Client: The target is the YhbY family RNA-binding protein from Thermosphaera aggregans.

Target sequence: MDEEVRGEDFRERLKERRRGKVDIRIGKKGVTESLLEEVRRRLEKQGVVKVKVLKSARAEPGFNREEFAEEVARAVGGVLREVKGYTFIIVKKDR

Starting minibinder sequence: SREEMEEAIKKLHALPRSLKEAVRIVEGMKRSGALPKETASKIILTLQVAIVLAGNAALLIYNEINQ

A model of the two together, with the target as the first chain:
Amino acid sequence: MDEEVRGEDFRERLKERRRGKVDIRIGKKGVTESLLEEVRRRLEKQGVVKVKVLKSARAEPGFNREEFAEEVARAVGGVLREVKGYTFIIVKKDR
Amino acid sequence: SREEMEEAIKKLHALPRSLKEAVRIVEGMKRSGALPKETASKIILTLQVAIVLAGNAALLIYNEINQ
Repeated sequence: MDEEVRGEDFRERLKERRRGKVDIRIGKKGVTESLLEEVRRRLEKQGVVKVKVLKSARAEPGFNREEFAEEVARAVGGVLREVKGYTFIIVKKDR
Repeated sequence: SREEMEEAIKKLHALPRSLKEAVRIVEGMKRSGALPKETASKIILTLQVAIVLAGNAALLIYNEINQ
């Protein structure tokens, strides 16, 4: 596939996530090594991953959704693209 | 005990501050060339995973207290 077609596939996958598709839900166990590995796998295969933070994963007073999302994105080597409510989208780094 | 759990949470929340400072230092060494870029990048990723996991340990204890 040429570069332009790959860009359209990425835009479609990003559009699906912006419309509501959630790939990974962070629940009672919170952010584990296995969850980070799953985020990395989806990021490598799809270039984009949408994560939802369930109530049990954000129960502590002072939970900061933007800081949390940035920390997860950095831990998987991705780039934080969007934070909306308690969801966030990570994209694969260019190159 | 609840006191032990609260003390552990306090200590776990102190770790991200120190780990982020270490990240800043390694980022500086990457820019200056004091460390090879690939090595610096591996260290930075390792520290960022540690930041996230320390926070999660605190959350797990918090949820035990507040169940």

Consultant: All structures and binding effects here are computed predictions, not laboratory measurements.

Client: What happens with I9Y, Q48M, L53K and N63S in the binder?

Consultant: Originally, I9 grazes target E60, Q48 rests against target R74, L53 covers target T32 and E33, and N63 hydrogen-bonds to the target's S56 backbone. This design ranks far worse. It has no reliable bound arrangement, and no single replacement can be blamed.

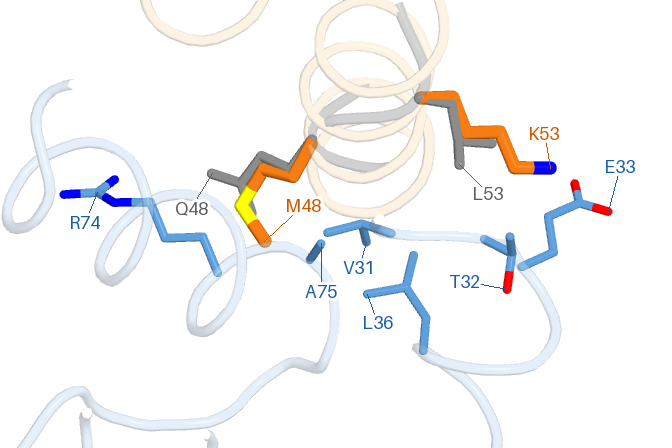
L53K and Q48M overlaid on the earlier pose near target T32, E33 and R74, with old side chains gray, new ones orange and target residues blue. Only one of the repeated predictions is pictured each time, with dashes for its possible hydrogen bonds; a bond that most other predictions lack is treated as absent in the text.

Client: What about Y62R?

Consultant: The binder's tyrosine lies against target loop residues A59, E60 and P61. Arginine is predicted to weaken binding greatly. Its placement is uncertain, but this loop may prefer a broad ring to a flexible, charged chain.

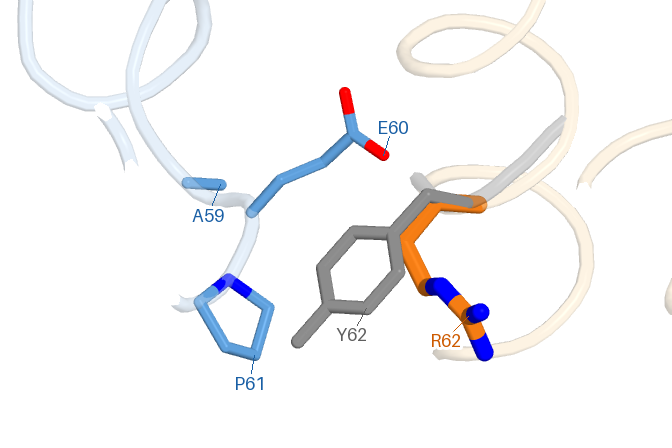
Y62R overlaid on the earlier pose beside target A59, E60 and P61.

Client: And Q48F, on the binder's second helix?

Consultant: Glutamine meets R74 on a target helix. With phenylalanine, the modelled interaction gets much weaker. No dependable pose emerges, though losing a polar group beside arginine could be costly.

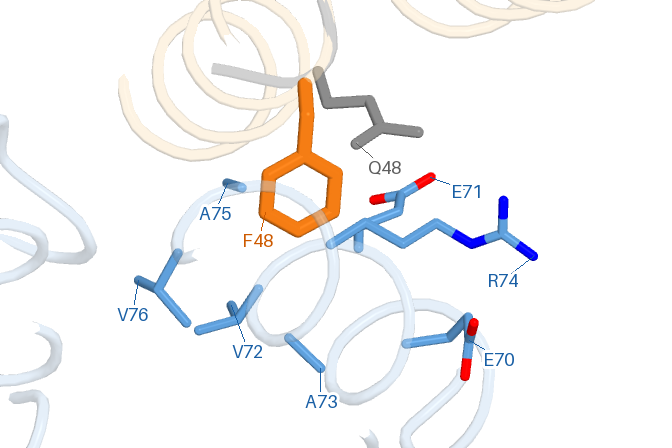
Q48F overlaid on the earlier pose near target E71, R74 and A75.

Client: How does N56L fare?

Consultant: Binder N56 hydrogen-bonds to the backbone of target K29 and V31 while nestling against G30 and V31. Leucine is predicted to diminish binding sharply. The pose is unresolved, plausibly because leucine's side chain cannot make those bonds.

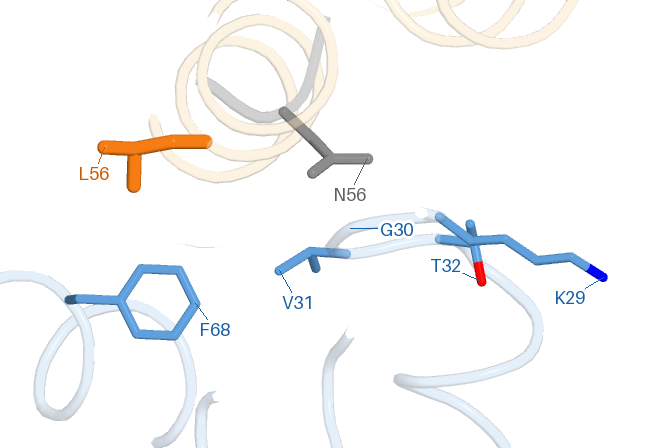
N56L beside target K29, G30 and V31.

Client: What does P16I do?

Consultant: This proline in the binder's first helix has no lasting target contact. The design ranks about the same. Isoleucine also stays clear, and binder I51 loses contact with target E71 at no evident cost. The start remains the running best.

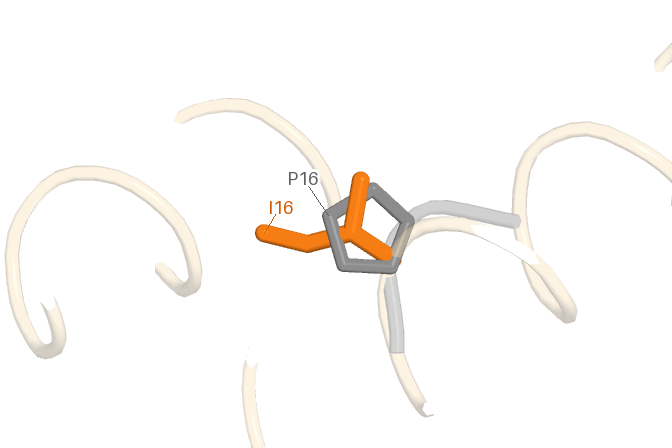
P16I, with no target residue close enough to draw.

Client: Suppose we combine E27Q, L59Q, L60K and Y62M?

Consultant: Binder E27 has no regular partner, L59 meets target A57 and E60, L60 meets target K29, and Y62 covers target A59 through P61. The combination ranks far worse. No convincing complex forms, perhaps because several nonpolar contacts change at once.

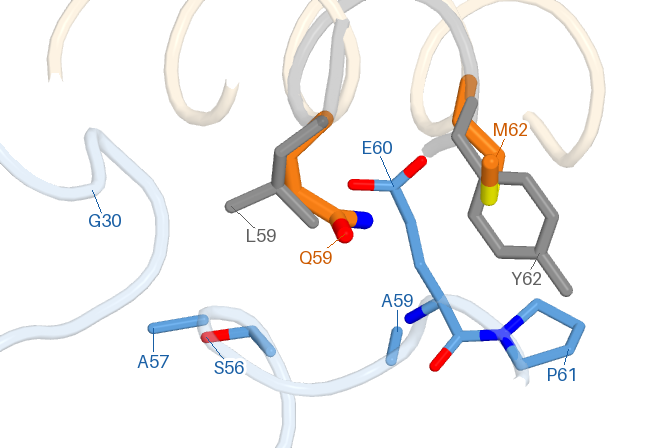
L59Q and Y62M overlaid on the earlier pose near target A57, E60 and P61.

Client: And A58L alone?

Consultant: The binder's alanine only brushes target E60. Leucine is predicted to bind far more weakly. Without a trustworthy pose, crowding by the larger side chain is only a guess.

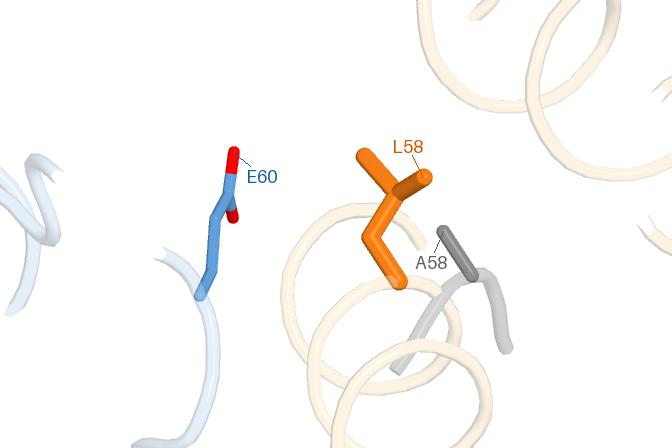
A58L beside target E60.

Client: What about K20D, I51M, L59M and Y62T?

Consultant: Binder K20 forms salt bridges with target E67 and E71, and I51 leans on that same E71. Binder L59 and Y62 cover the target around E60. The modelled interaction gets much weaker. No pose is reliable; aspartate may repel the glutamates, but its effect is not isolated.

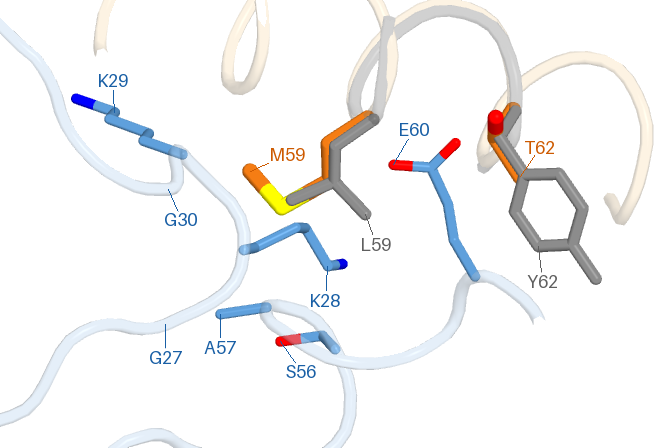
L59M and Y62T overlaid on the earlier pose near target A57 and E60.

Client: How about E21A, K37R, L45Q and L59Q?

Consultant: Binder E21 and K37 lack consistent contacts, L45 skims target R74 and G77, and L59 touches target A57 and E60. This set is predicted to strengthen binding and becomes the running best. Q59 adds contact with target R58 and hydrogen bonds to the backbone of target A59 and E60. Q45 grazes target R40 and A75, while A21 and R37 stay unengaged. This design alone cannot show which replacement helps.

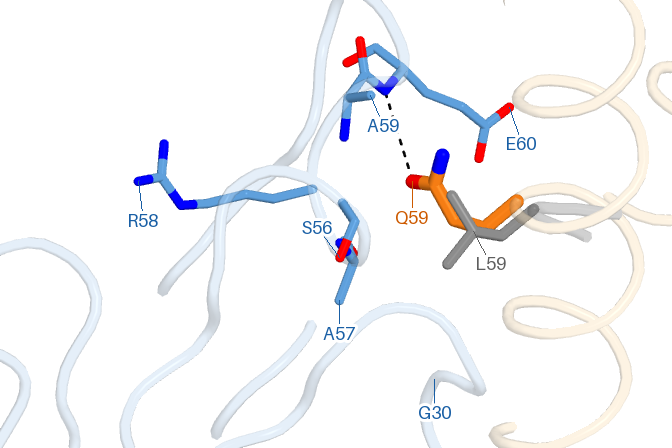
L59Q among target A57, R58, A59 and E60.

Client: What if Q59L puts the leucine back?

Consultant: That gives up glutamine's bonds to the target backbone at A59 and E60. The design ranks better and is the new running best, retaining E21A, K37R and L45Q. Leucine again rests on target A57 and E60. The earlier gain therefore seems to come from among the other replacements, and glutamine's bonds may not repay the cost of shedding water.

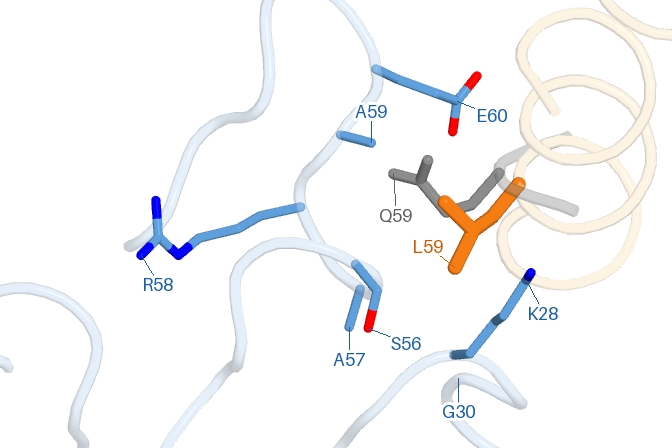
Q59L near target A57 and E60.

Client: What comes of V52A, A58G, L59F and Q67A?

Consultant: Binder V52 sits against target V31 and E71, A58 brushes target E60, L59 meets target A57 and E60, and Q67 has no stable partner. Together they are predicted to diminish binding greatly. A52 hardly reaches the target, and F59 shifts toward target K28 and G30. Binder K20 loses its bridge to target E67, V49 leaves target L36, and N63 switches from target S56 to K28. Lost bulk at 52 and added bulk at 59 may unsettle the fit.

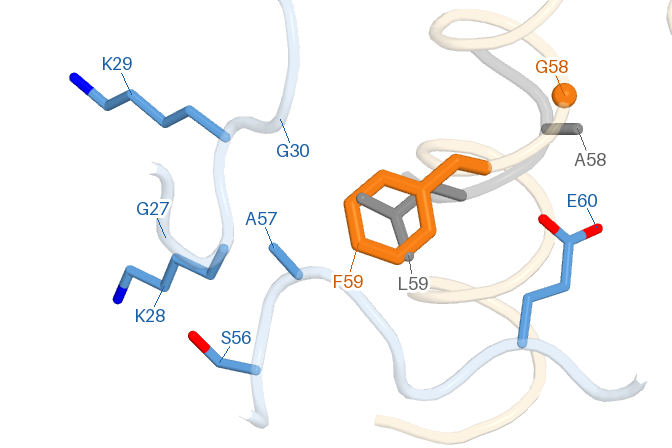
L59F and A58G near target K28, G30, A57 and E60.

Client: And N56F?

Consultant: The binder's asparagine bonds to the target backbone at K29 and V31. Phenylalanine ranks far worse. As with leucine, no credible pose appears, suggesting that this loop needs a small polar partner.

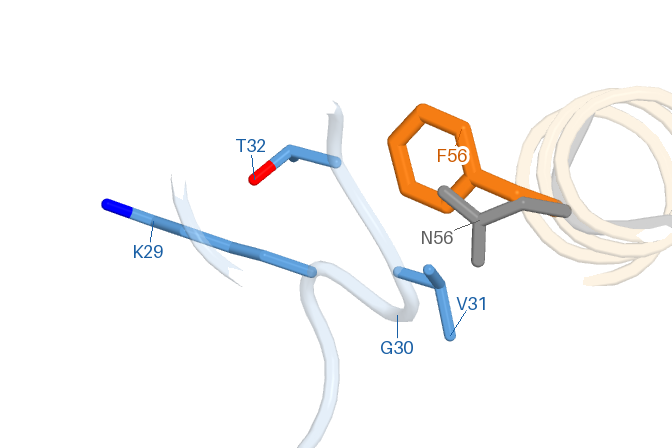
N56F beside target K29, G30 and V31.

Client: How does Y62H compare?

Consultant: Tyrosine spans target A59, E60 and P61. The histidine design is predicted to bind more weakly. The smaller ring keeps A59 and E60 but misses P61, so reaching that proline probably matters.

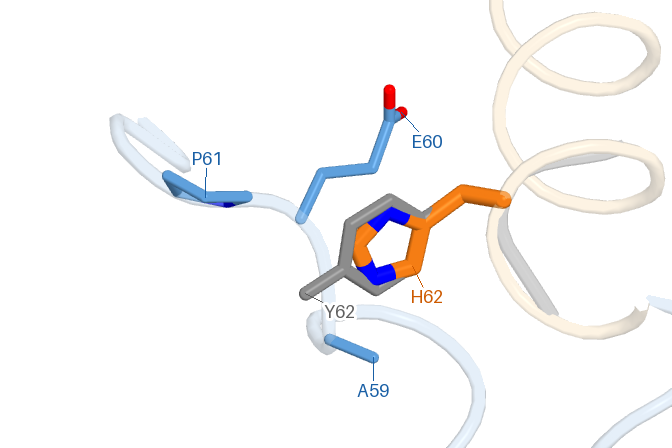
Y62H beside target A59, E60 and P61.

Client: What about H13Q, V52P, L59M and L60I?

Consultant: Binder H13 hydrogen-bonds to target E60, V52 touches target V31 and E71, L59 meets target A57 and E60, and L60 meets target K29. The modelled interaction gets weaker. Q13 keeps the bond, but P52 trades target E71 for A75, M59 retains only A57, and I60 disengages. Binder V49 also loses target L36. Proline may distort the helix, though the blame could be shared.

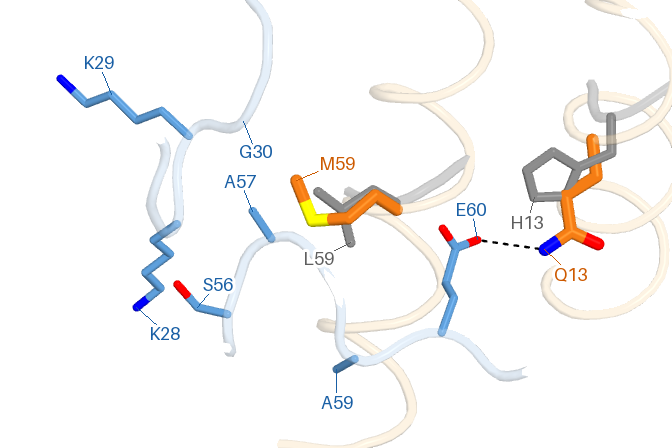
L59M and H13Q near target A57 and E60.

Client: What does Q67H do?

Consultant: The binder's terminal glutamine has no persistent target contact. Predicted binding is essentially unchanged, and the running best stands. Histidine finds no steady partner either.

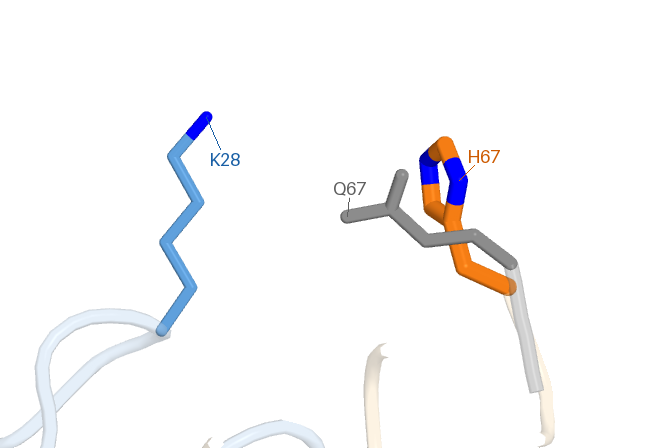
Q67H with target K28.

Client: And Q48Y?

Consultant: The binder's glutamine rests against target R74. Tyrosine is predicted to boost binding and joins the running best. It spreads across target E71, R74 and A75, while binder Q45 settles against target A75 and binder V52 reaches target V72. Since phenylalanine ranks far worse here, a ring alone is not the explanation. The hydroxyl may suit these charged surroundings, or the intervening replacements, including nearby L45Q, may matter.

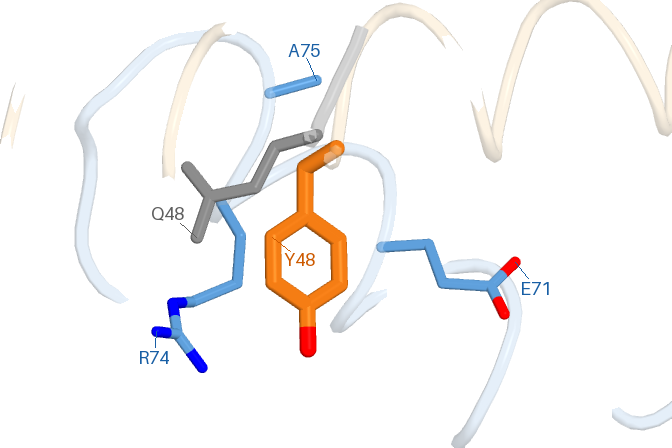
Q48Y beside target E71, R74 and A75.

Client: How does E38K fare?

Consultant: Binder E38 makes no sustained target contact. The ranking hardly moves, so the replacement is not kept. Lysine is equally unengaged, which probably explains why reversing the charge matters little.

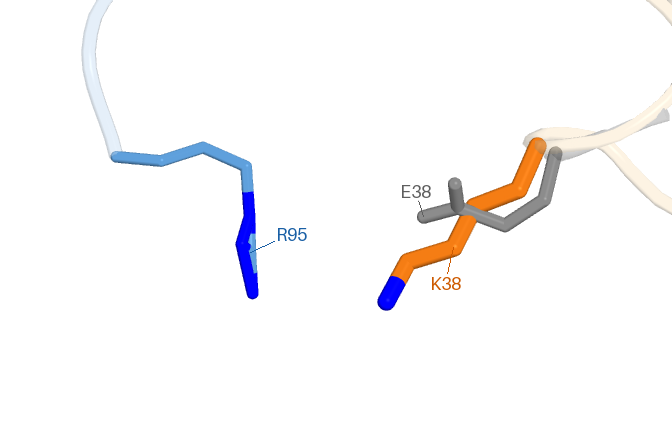
E38K with target R95.

Client: Which design is best overall?

Consultant: The one carrying E21A, K37R, L45Q and Q48Y, which ranks far better than the start. Its confidently predicted interface includes a salt bridge from binder E27 to target R74 and a hydrogen bond from binder Q45 to the target's A75 backbone.

Final sequence: SREEMEEAIKKLHALPRSLKAAVRIVEGMKRSGALPRETASKIIQTLYVAIVLAGNAALLIYNEINQ

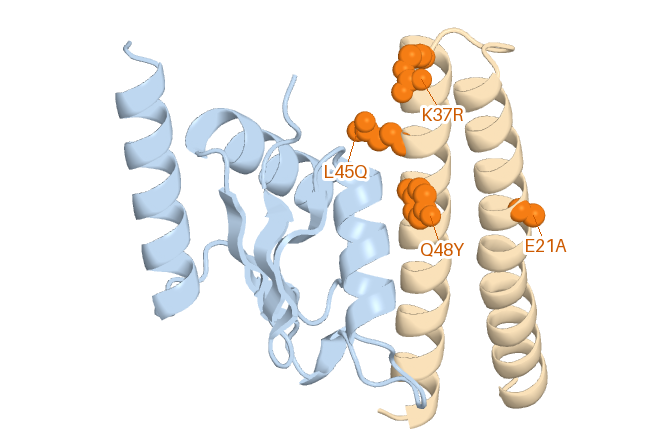
The final complex, with the target pale blue, the binder pale orange and side chains that differ from the start as orange spheres.

Client: So what does this target want from a binder?

Consultant: The predictions favor an interface carried mainly by the binder's second helix. Single replacements support tyrosine at 48 against target E71, R74 and A75, asparagine at 56 for the target's K29 and V31 backbone, small alanine at 58, leucine at 59 against target A57, and tyrosine at 62 reaching target P61.

Contacts and combined replacements suggest, less firmly, keeping the binder's nonpolar V49, I51, V52, L53 and L60, its hydrogen-bonding H13, Q45 and N63, and positive K20 facing target E67 and E71. The predictions disfavor hydrophobic replacements at binder position 56, leucine at 58, and arginine or histidine at 62, and they warn against assuming that phenylalanine can stand in for tyrosine at 48.